# Fitting a minibinder to a DUF2147 domain

A phenylalanine stands just past the turn between two strands, at the end of a run of valine, methionine and valine. This greasy patch belongs to our target, the DUF2147 domain-containing protein from Novosphingobium sp. Gsoil 351. Every structure and outcome here is a computer prediction, and none was measured at the bench.

Target sequence: MKLFSRRALGTAPRRNSREERDLPRIVLTVAAFAATTANAAPASIAGNWNTDDGRAIVTVAPCGGGLCATISRFLFAEPPGGVRDAKNPDPKLRNRRVLGSNVLWNLKPAGKTWAGTGYSARDGRTFKATASSDGGRLNLKGCVMVFCKTVVWTRVQPLT

Starting minibinder, 63 residues: QLSPEERKAIEEEMERYLRENGFFGDDDELDFEPASDEEFDEAVEIFEYARENGSKDFFPLNQ

This is the structural model for those sequences.
Amino acid sequence: MKLFSRRALGTAPRRNSREERDLPRIVLTVAAFAATTANAAPASIAGNWNTDDGRAIVTVAPCGGGLCATISRFLFAEPPGGVRDAKNPDPKLRNRRVLGSNVLWNLKPAGKTWAGTGYSARDGRTFKATASSDGGRLNLKGCVMVFCKTVVWTRVQPLT
Amino acid sequence: QLSPEERKAIEEEMERYLRENGFFGDDDELDFEPASDEEFDEAVEIFEYARENGSKDFFPLNQ
Repeated sequence: MKLFSRRALGTAPRRNSREERDLPRIVLTVAAFAATTANAAPASIAGNWNTDDGRAIVTVAPCGGGLCATISRFLFAEPPGGVRDAKNPDPKLRNRRVLGSNVLWNLKPAGKTWAGTGYSARDGRTFKATASSDGGRLNLKGCVMVFCKTVVWTRVQPLT
Repeated sequence: QLSPEERKAIEEEMERYLRENGFFGDDDELDFEPASDEEFDEAVEIFEYARENGSKDFFPLNQ
């Protein structure tokens, strides 16, 4: 059955998100005066973040033209041999350490947010990631199809 | 213009598909945020592709 085939996209399925507006005439003119980005860049999310469950520190840093995030520290004592990526769908990756693994990648500006891909070792699943920060808190929205959840990470304070 | 009932039916198909393919455990998958129209449209494209190709993953794995 093809419920999705029905003009489910209504009048304009992909008239959105995009550059359909007469972008060259307006955006380029305004952006030239800023001498920066065409629009305000999203606030940086680089840095060290406590995860919402209190179990890890994640480091967000530049990589490959965007931002990536890795688990840089666990806030509990790991078992002997460390926490392994046991639910990874790729059997060749199941013995890798979760510590130091990528959990967000290809984060690129998307309006006022960073958009990319995430991975949850707890579930062994990738998800669409959208991240933004107000300075001290990082809101991370993860979606699989229409099913989304948002968690809040808190910036790690500098060492004293 | 998708009616609210039609959209809900499609979202229920997506949920059933994900459960049948092991995406949701016995956790709180029922506590999801409402998807925006854009998120819904993207999800429909992904869902159609996944069903047609038997895909178990919607995004490339990172190493």

The phenylalanine is the target's Phe147, preceded by Val144, Met145 and Val146. The binder meets this patch with two helices and the central loop between them, while its tail lies by the target's Thr126. Each trial edits the best design so far, called the template. Edited residues are always the binder's, and the partners they touch are the target's.

## Helix 1 and the central loop

What do Met14Leu and Leu18Ile do to helix 1? The pair underperforms badly in silico and is dropped. In the template, Met14 rests against the target's Met145, Val146 and Phe147, and Leu18 against Val144, Met145 and Phe147. The variant cannot be placed reliably. Both replacements are hydrophobic, so shape may matter here, though neither edit can be singled out.

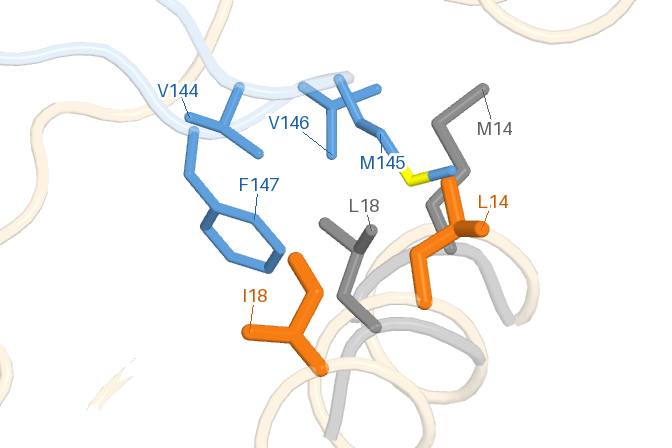
Met14Leu and Leu18Ile by target residues Val144 to Phe147, with old side chains gray, new ones orange and the target's residues blue. Throughout, dashed lines are the polar contacts of just the one model drawn; the text counts only contacts that most of the models share.

How does Asp31Glu fare in the central loop? It ties with the template, which stays. Asp31 only grazes the target's Lys149, whereas Glu31 pairs its backbone with Cys148 and hydrogen-bonds to Thr150. The binder's Phe23 and Phe24 also reach Val144, but its Glu11 and Met14 leave Val146, so gains and losses may cancel.

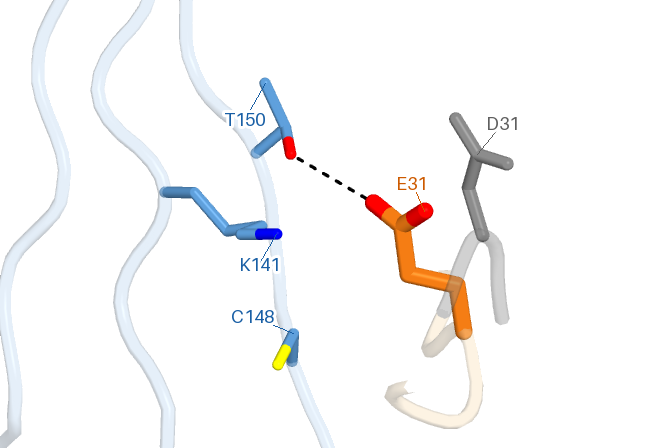
Asp31Glu with the target's Lys141, Cys148 and Thr150, the old binder laid onto the new pose.

What about Asp28Phe, in the same loop? The prediction hardly moves, and the edit is set aside. Asp28 has no lasting partner in this template, and the new ring merely brushes the target's Asp123, probably finding too little nonpolar surface to be useful.

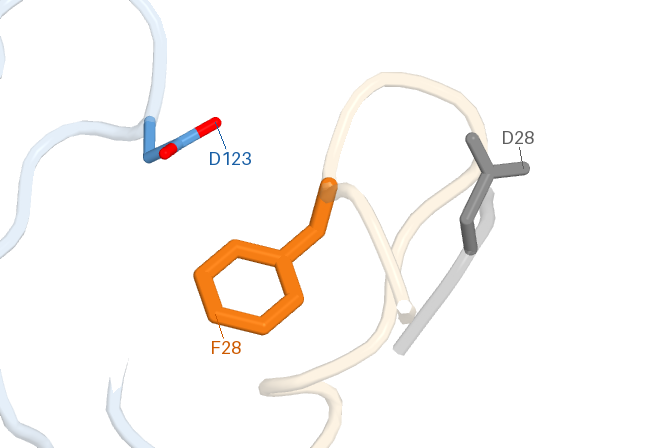
Asp28Phe near the target's Asp123, the old binder laid onto the new pose.

## Helix 2 and its flanking loops

What follows from Glu39Gln in helix 2 with Leu61Tyr in the tail? The result is level with the template, and neither is kept. Neutral Gln39 gives up the salt bridge to the target's Lys141. As the pose shifts, Tyr61 trades the leucine's contacts with Pro89 and Tyr119 for Leu93, Trp105 and a hydrogen bond to Asn88. The edits could offset each other, or both could matter little.

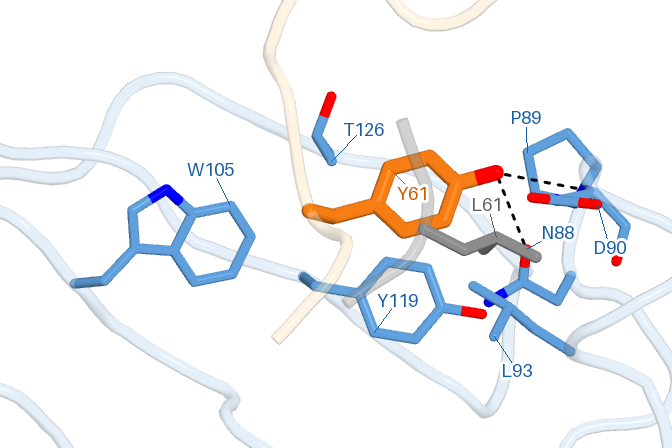
Leu61Tyr among the target's Asn88, Pro89, Leu93, Trp105, Tyr119 and Thr126.

What happens when Asp31Glu is joined by Ala43Tyr in helix 2? This design outperforms the template in silico and replaces it. Glu31 again bonds to the target's Cys148 and Thr150, and Tyr43 offers Met145 and Val146 a broad ring where alanine offered only a methyl group. The binder resettles, bringing its Phe23 and Phe24 onto Val144. Since Asp31Glu alone was neutral, the tyrosine seems to make the difference, by itself or in concert with Glu31.

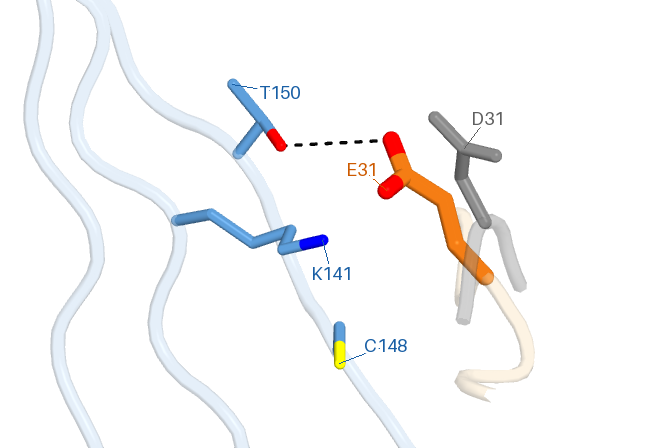
Asp31Glu beside the target's Lys141, Cys148 and Thr150, the old binder laid onto the new pose.

## Around Val144 and Phe147

Where do Leu18Arg and Phe59Val lead? They underperform severely, and the template stands. Leu18 had covered the target's Val144 and Phe147, and Phe59 in the tail also met Val144. No dependable pose emerges for the variant. A charge against the greasy patch is a plausible cause, and so is the loss of the ring.

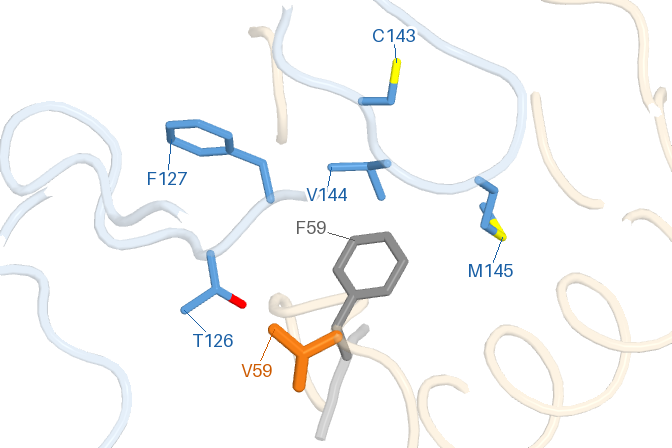
Phe59Val near the target's Thr126, Phe127, Val144 and Met145.

How do Leu30Phe in the central loop and Phe59His compare? They plainly underperform the template and are discarded. Position 30 touches the target's Phe147 with either side chain. His59 leaves Val144 and hydrogen-bonds to Thr126, while the pose shifts and the binder's Phe24 also loses Val144. Thinner hydrophobic cover may explain the drop, but the edits are not separated.

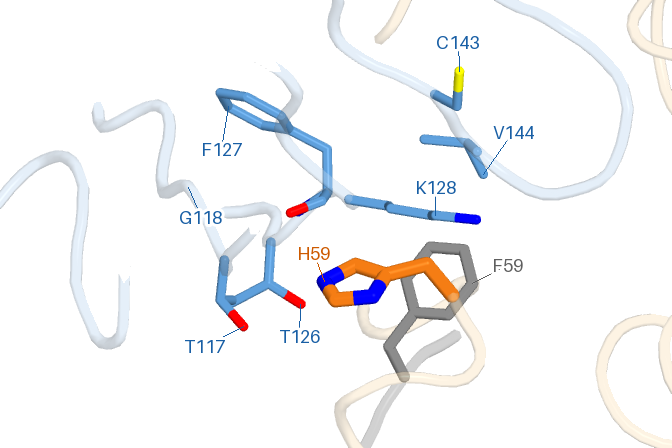
Phe59His with the target's Thr126, Phe127, Lys128 and Val144.

What is the effect of Leu18Ile with Phe23Val, just beyond helix 1? The design underperforms by a wide margin and goes no further. Ile18 keeps the target's Phe147 but loses Val144. Val23 retains the phenylalanine's partners, Arg125 and Val144, with less surface to offer. Isoleucine branches close to the backbone and may fit less well than leucine, though the valine could share the blame.

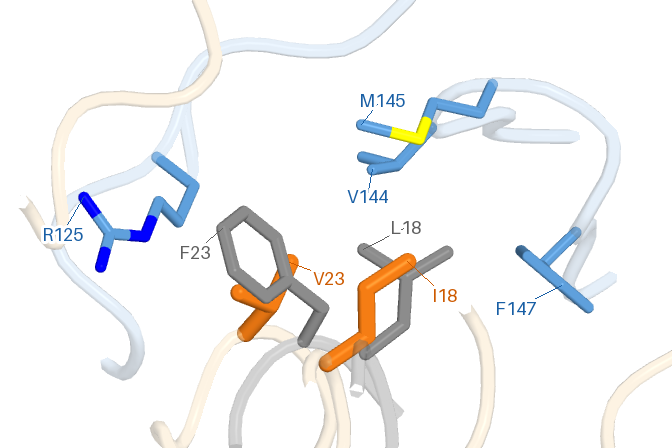
Phe23Val and Leu18Ile against the target's Arg125, Val144, Met145 and Phe147.

And Leu18Ala combined with Glu33His in the central loop? This pair underperforms heavily too, leaving the template in place. Glu33 had formed a salt bridge with the target's Lys141, paired its backbone with Val146 and leaned on Cys148. The variant's position is too uncertain to read contacts from. Histidine removes the negative charge and alanine removes most of the side chain that covered Val144 and Phe147, so either could be costly.

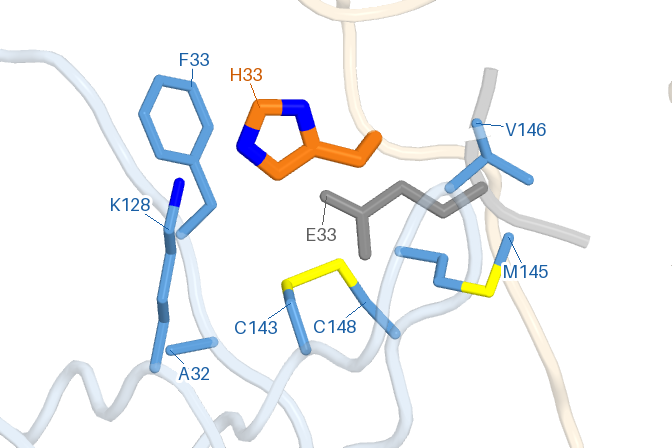
Glu33His near the target's Lys128, Met145, Val146 and Cys148.

What do Met14Val and Glu33Ile bring? They bring a large computed loss and are not retained. Val14 still touches the target's Met145 and Phe147. Ile33 preserves the backbone bond to Val146 but cannot form the salt bridge with Lys141, and the binder's Phe23 slips off Val144. The missing charge is one suspect. The other is valine, which is short and favors helices less than methionine does.

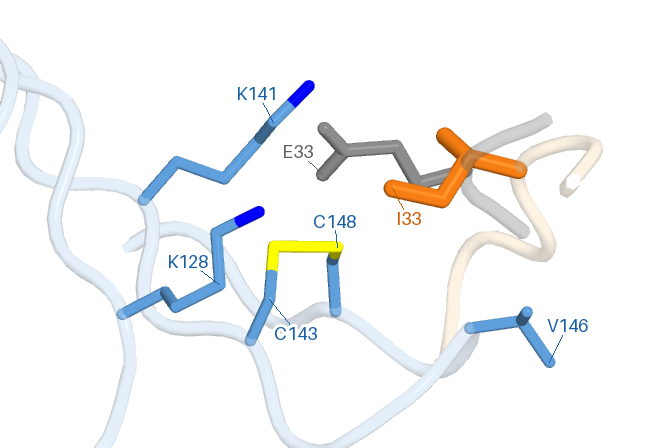
Glu33Ile with the target's Lys141, Val146 and Cys148.

## Along the strand from Arg125 to Lys128

How does Phe23His do on its own? It outperforms the template in silico and is carried forward. Phe23 lay against the target's Arg125 and Val144. His23 lets go of Val144, stays against Arg125 and adds a hydrogen bond to it. Meanwhile the binder's Phe59 moves from Val144 to Lys128. A flat ring with polar atoms may suit the arginine better than either phenylalanine or valine does.

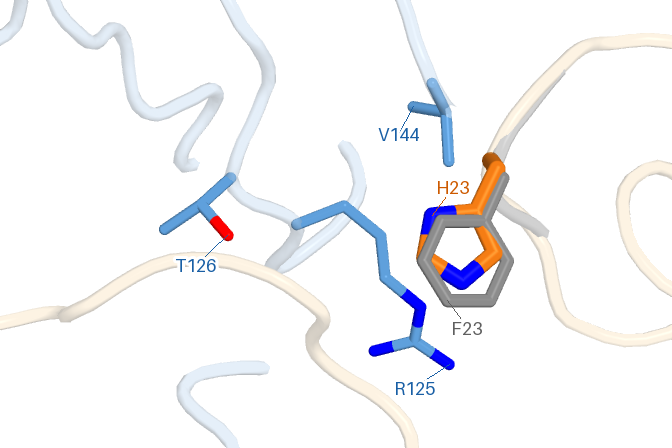
Phe23His by the target's Arg125, Thr126 and Val144, the old binder laid onto the new pose.

What comes of Phe59Asn in the tail? It underperforms sharply, so the phenylalanine stays. Phe59 spreads over the target's Thr126, Phe127 and Lys128, with a backbone hydrogen bond to Thr126. Asn59 manages only hydrogen bonding to Thr126, the pose shifts, and the binder's Phe58 loses Val144. This isolated edit suggests that a large nonpolar ring anchors the tail, consistent with the losses in the valine and histidine variants.

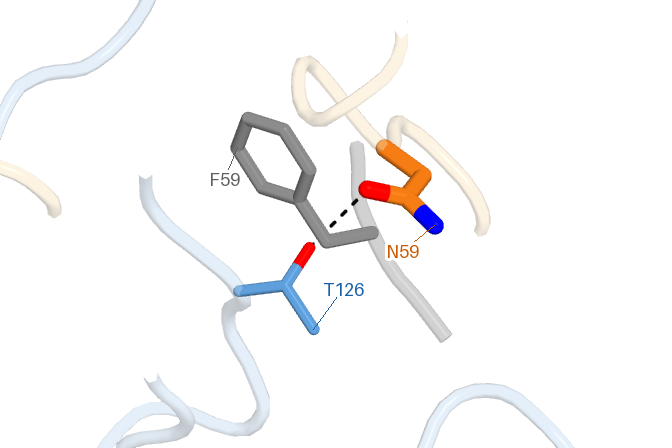
Phe59Asn beside the target's Thr126, the old binder laid onto the new pose.

## The Cys148 edge and the binder's periphery

What if two acids are shortened, with Glu11Asp in helix 1 and Glu31Asp? The variant greatly underperforms and is dropped. Position 11 only skims the target's Val146 and Phe147 either way. Asp31 keeps its backbone bond to Cys148 but loses Thr150, and the binder's Phe24, Phe40 and Phe59 each shed a partner. Shorter reach may contribute, yet the two acids at position 31 tied earlier, so aspartate's poor fit to a helix at position 11 is also a candidate.

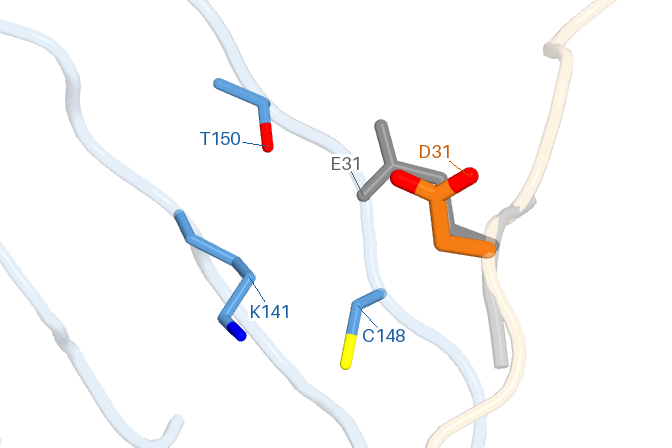
Glu31Asp with the target's Lys141, Cys148 and Thr150.

How do Leu2Asn, at the start of the chain, and Glu52Met, in helix 2, turn out? They underperform in silico and are left behind. Neither position holds a steady contact before or after. Elsewhere, the binder's Asp57 gains a salt bridge to the target's Arg125, while its Phe32 loses Phe147 and its Phe59 loses Lys128. Any effect appears indirect.

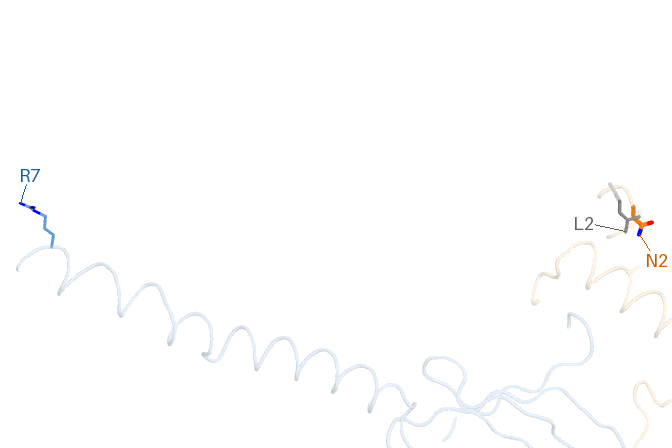
Leu2Asn near the target's Arg7.

What do Glu31Gly and Gln63Glu, at the tail's tip, produce? The design underperforms drastically and is discarded. Glu31 had bonded to the target's Cys148 and Thr150, while Gln63 only brushed Asn102 and Trp105. The prediction no longer settles on a trustworthy complex. Glycine may loosen a backbone that needs to pair with the target's strand, although the added charge at position 63 cannot be excluded.

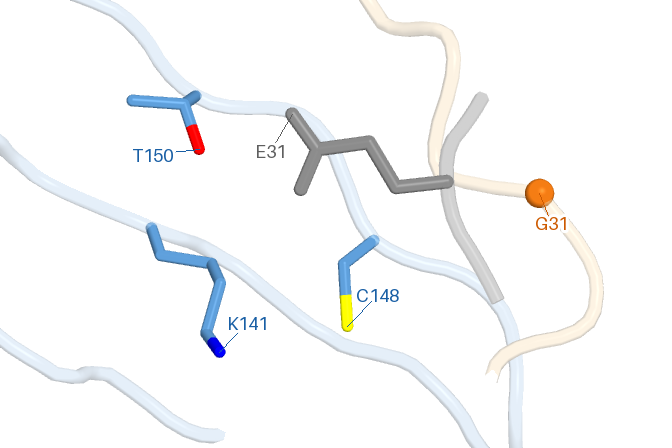
Glu31Gly by the target's Lys141, Cys148 and Thr150, the variant laid onto the earlier design's pose.

How does Glu13Asp affect helix 1? It underperforms the template, which is unchanged. Neither acid has a stable partner on the target, and the binder's Phe59 even regains Val144, so contacts do not explain the loss. Aspartate's weaker preference for helices might.

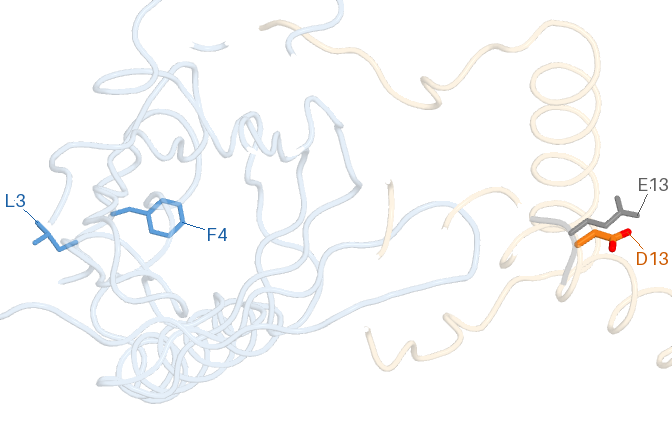
Glu13Asp near the target's Leu3 and Phe4.

What about Arg51Gly in helix 2? This edit also underperforms and is not adopted. Arg51 has no regular partner, and Gly51 makes only glancing contact with the target's Met1. The binder's Phe32 loses Val146, perhaps because glycine weakens the helix and disturbs the fold around it.

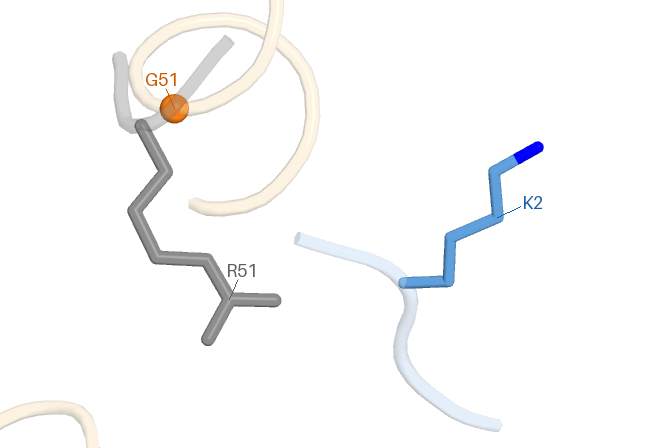
Arg51Gly near the target's Lys2.

## Beside Thr126 and Val146

What results from Phe32Val in the central loop with Asp57Asn in the tail? Together they outperform the template in silico, and both are kept. Val32 maintains the ring's contacts with the target's Val146 and Phe147. Asp57 had rested on Pro89, but Asn57 lies along Arg125 and Thr126 and hydrogen-bonds to the backbone of Gly124 and Thr126. An amide can donate hydrogen bonds as well as accept them, which may suit this strand, though neither edit is tested alone. The gain comes despite the binder's His23 and Glu31 losing their hydrogen bonds to Arg125 and Thr150, respectively.

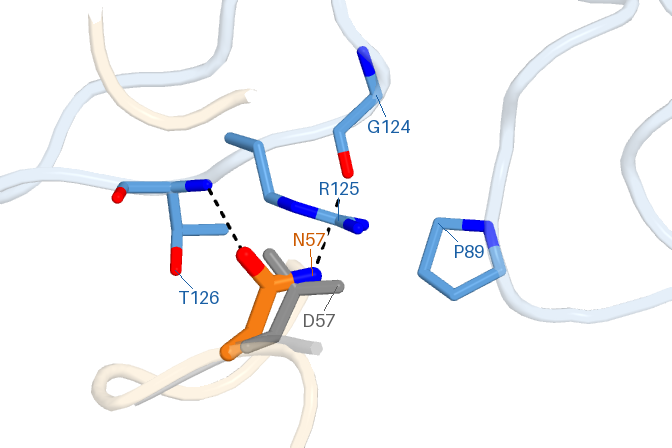
Asp57Asn with the target's Pro89, Gly124, Arg125 and Thr126.

Where do Glu12Pro in helix 1 and Ala35Val in the central loop leave the design? It stays about even with the template, and neither edit is taken up. Position 12 lacks a steady target contact with either residue. Val35 sits against the target's Val146, which alanine only grazed, and the binder's Glu11 gains Phe147 as its Leu30 loses it. The added packing may be offset by proline straining the helix.

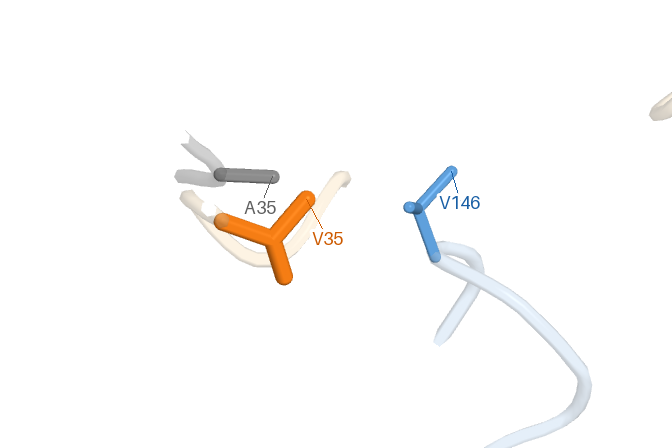
Ala35Val beside the target's Val146.

## The whole interface

The best design carries Phe23His, Asp31Glu, Phe32Val, Ala43Tyr and Asp57Asn. It far outperforms the starting design in silico, and its interface is predicted with confidence.

Final sequence: QLSPEERKAIEEEMERYLRENGHFGDDDELEVEPASDEEFDEYVEIFEYARENGSKNFFPLNQ

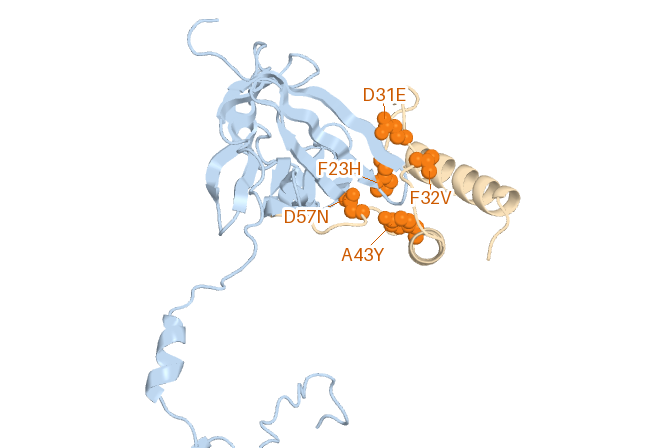
The final complex, with the target pale blue, the binder pale orange and the side chains that differ from the start as orange spheres.

The predictions favor close hydrophobic cover for the target's Val144 to Phe147. The binder's Met14, Leu18, Phe24, Leu30 and Val32 surround Phe147, while its Tyr43, Phe47 and Phe58 meet Met145. Every variant that changed Met14 or Leu18 fared much worse, though always with a second edit present.

Beside that patch, the predictions favor backbone pairing from the binder's Glu31 and Glu33 to the target's Cys148 and Val146, with an acid at position 33 facing Lys141. Along the target's Gly124 to Lys128, they favor a polar ring at binder position 23, probably an amide at 57, and a large nonpolar ring at 59, the position with the clearest single-edit evidence of a loss.

The changes to avoid, on these predictions, are small or polar replacements for Phe59 and, less certainly, shortened, beta-branched or charged side chains at positions 14 and 18, glycine at 31 and loss of the acid at 33. Aspartate or glycine in the binder's helices can also cost predicted binding, even at positions with no steady contact with the target.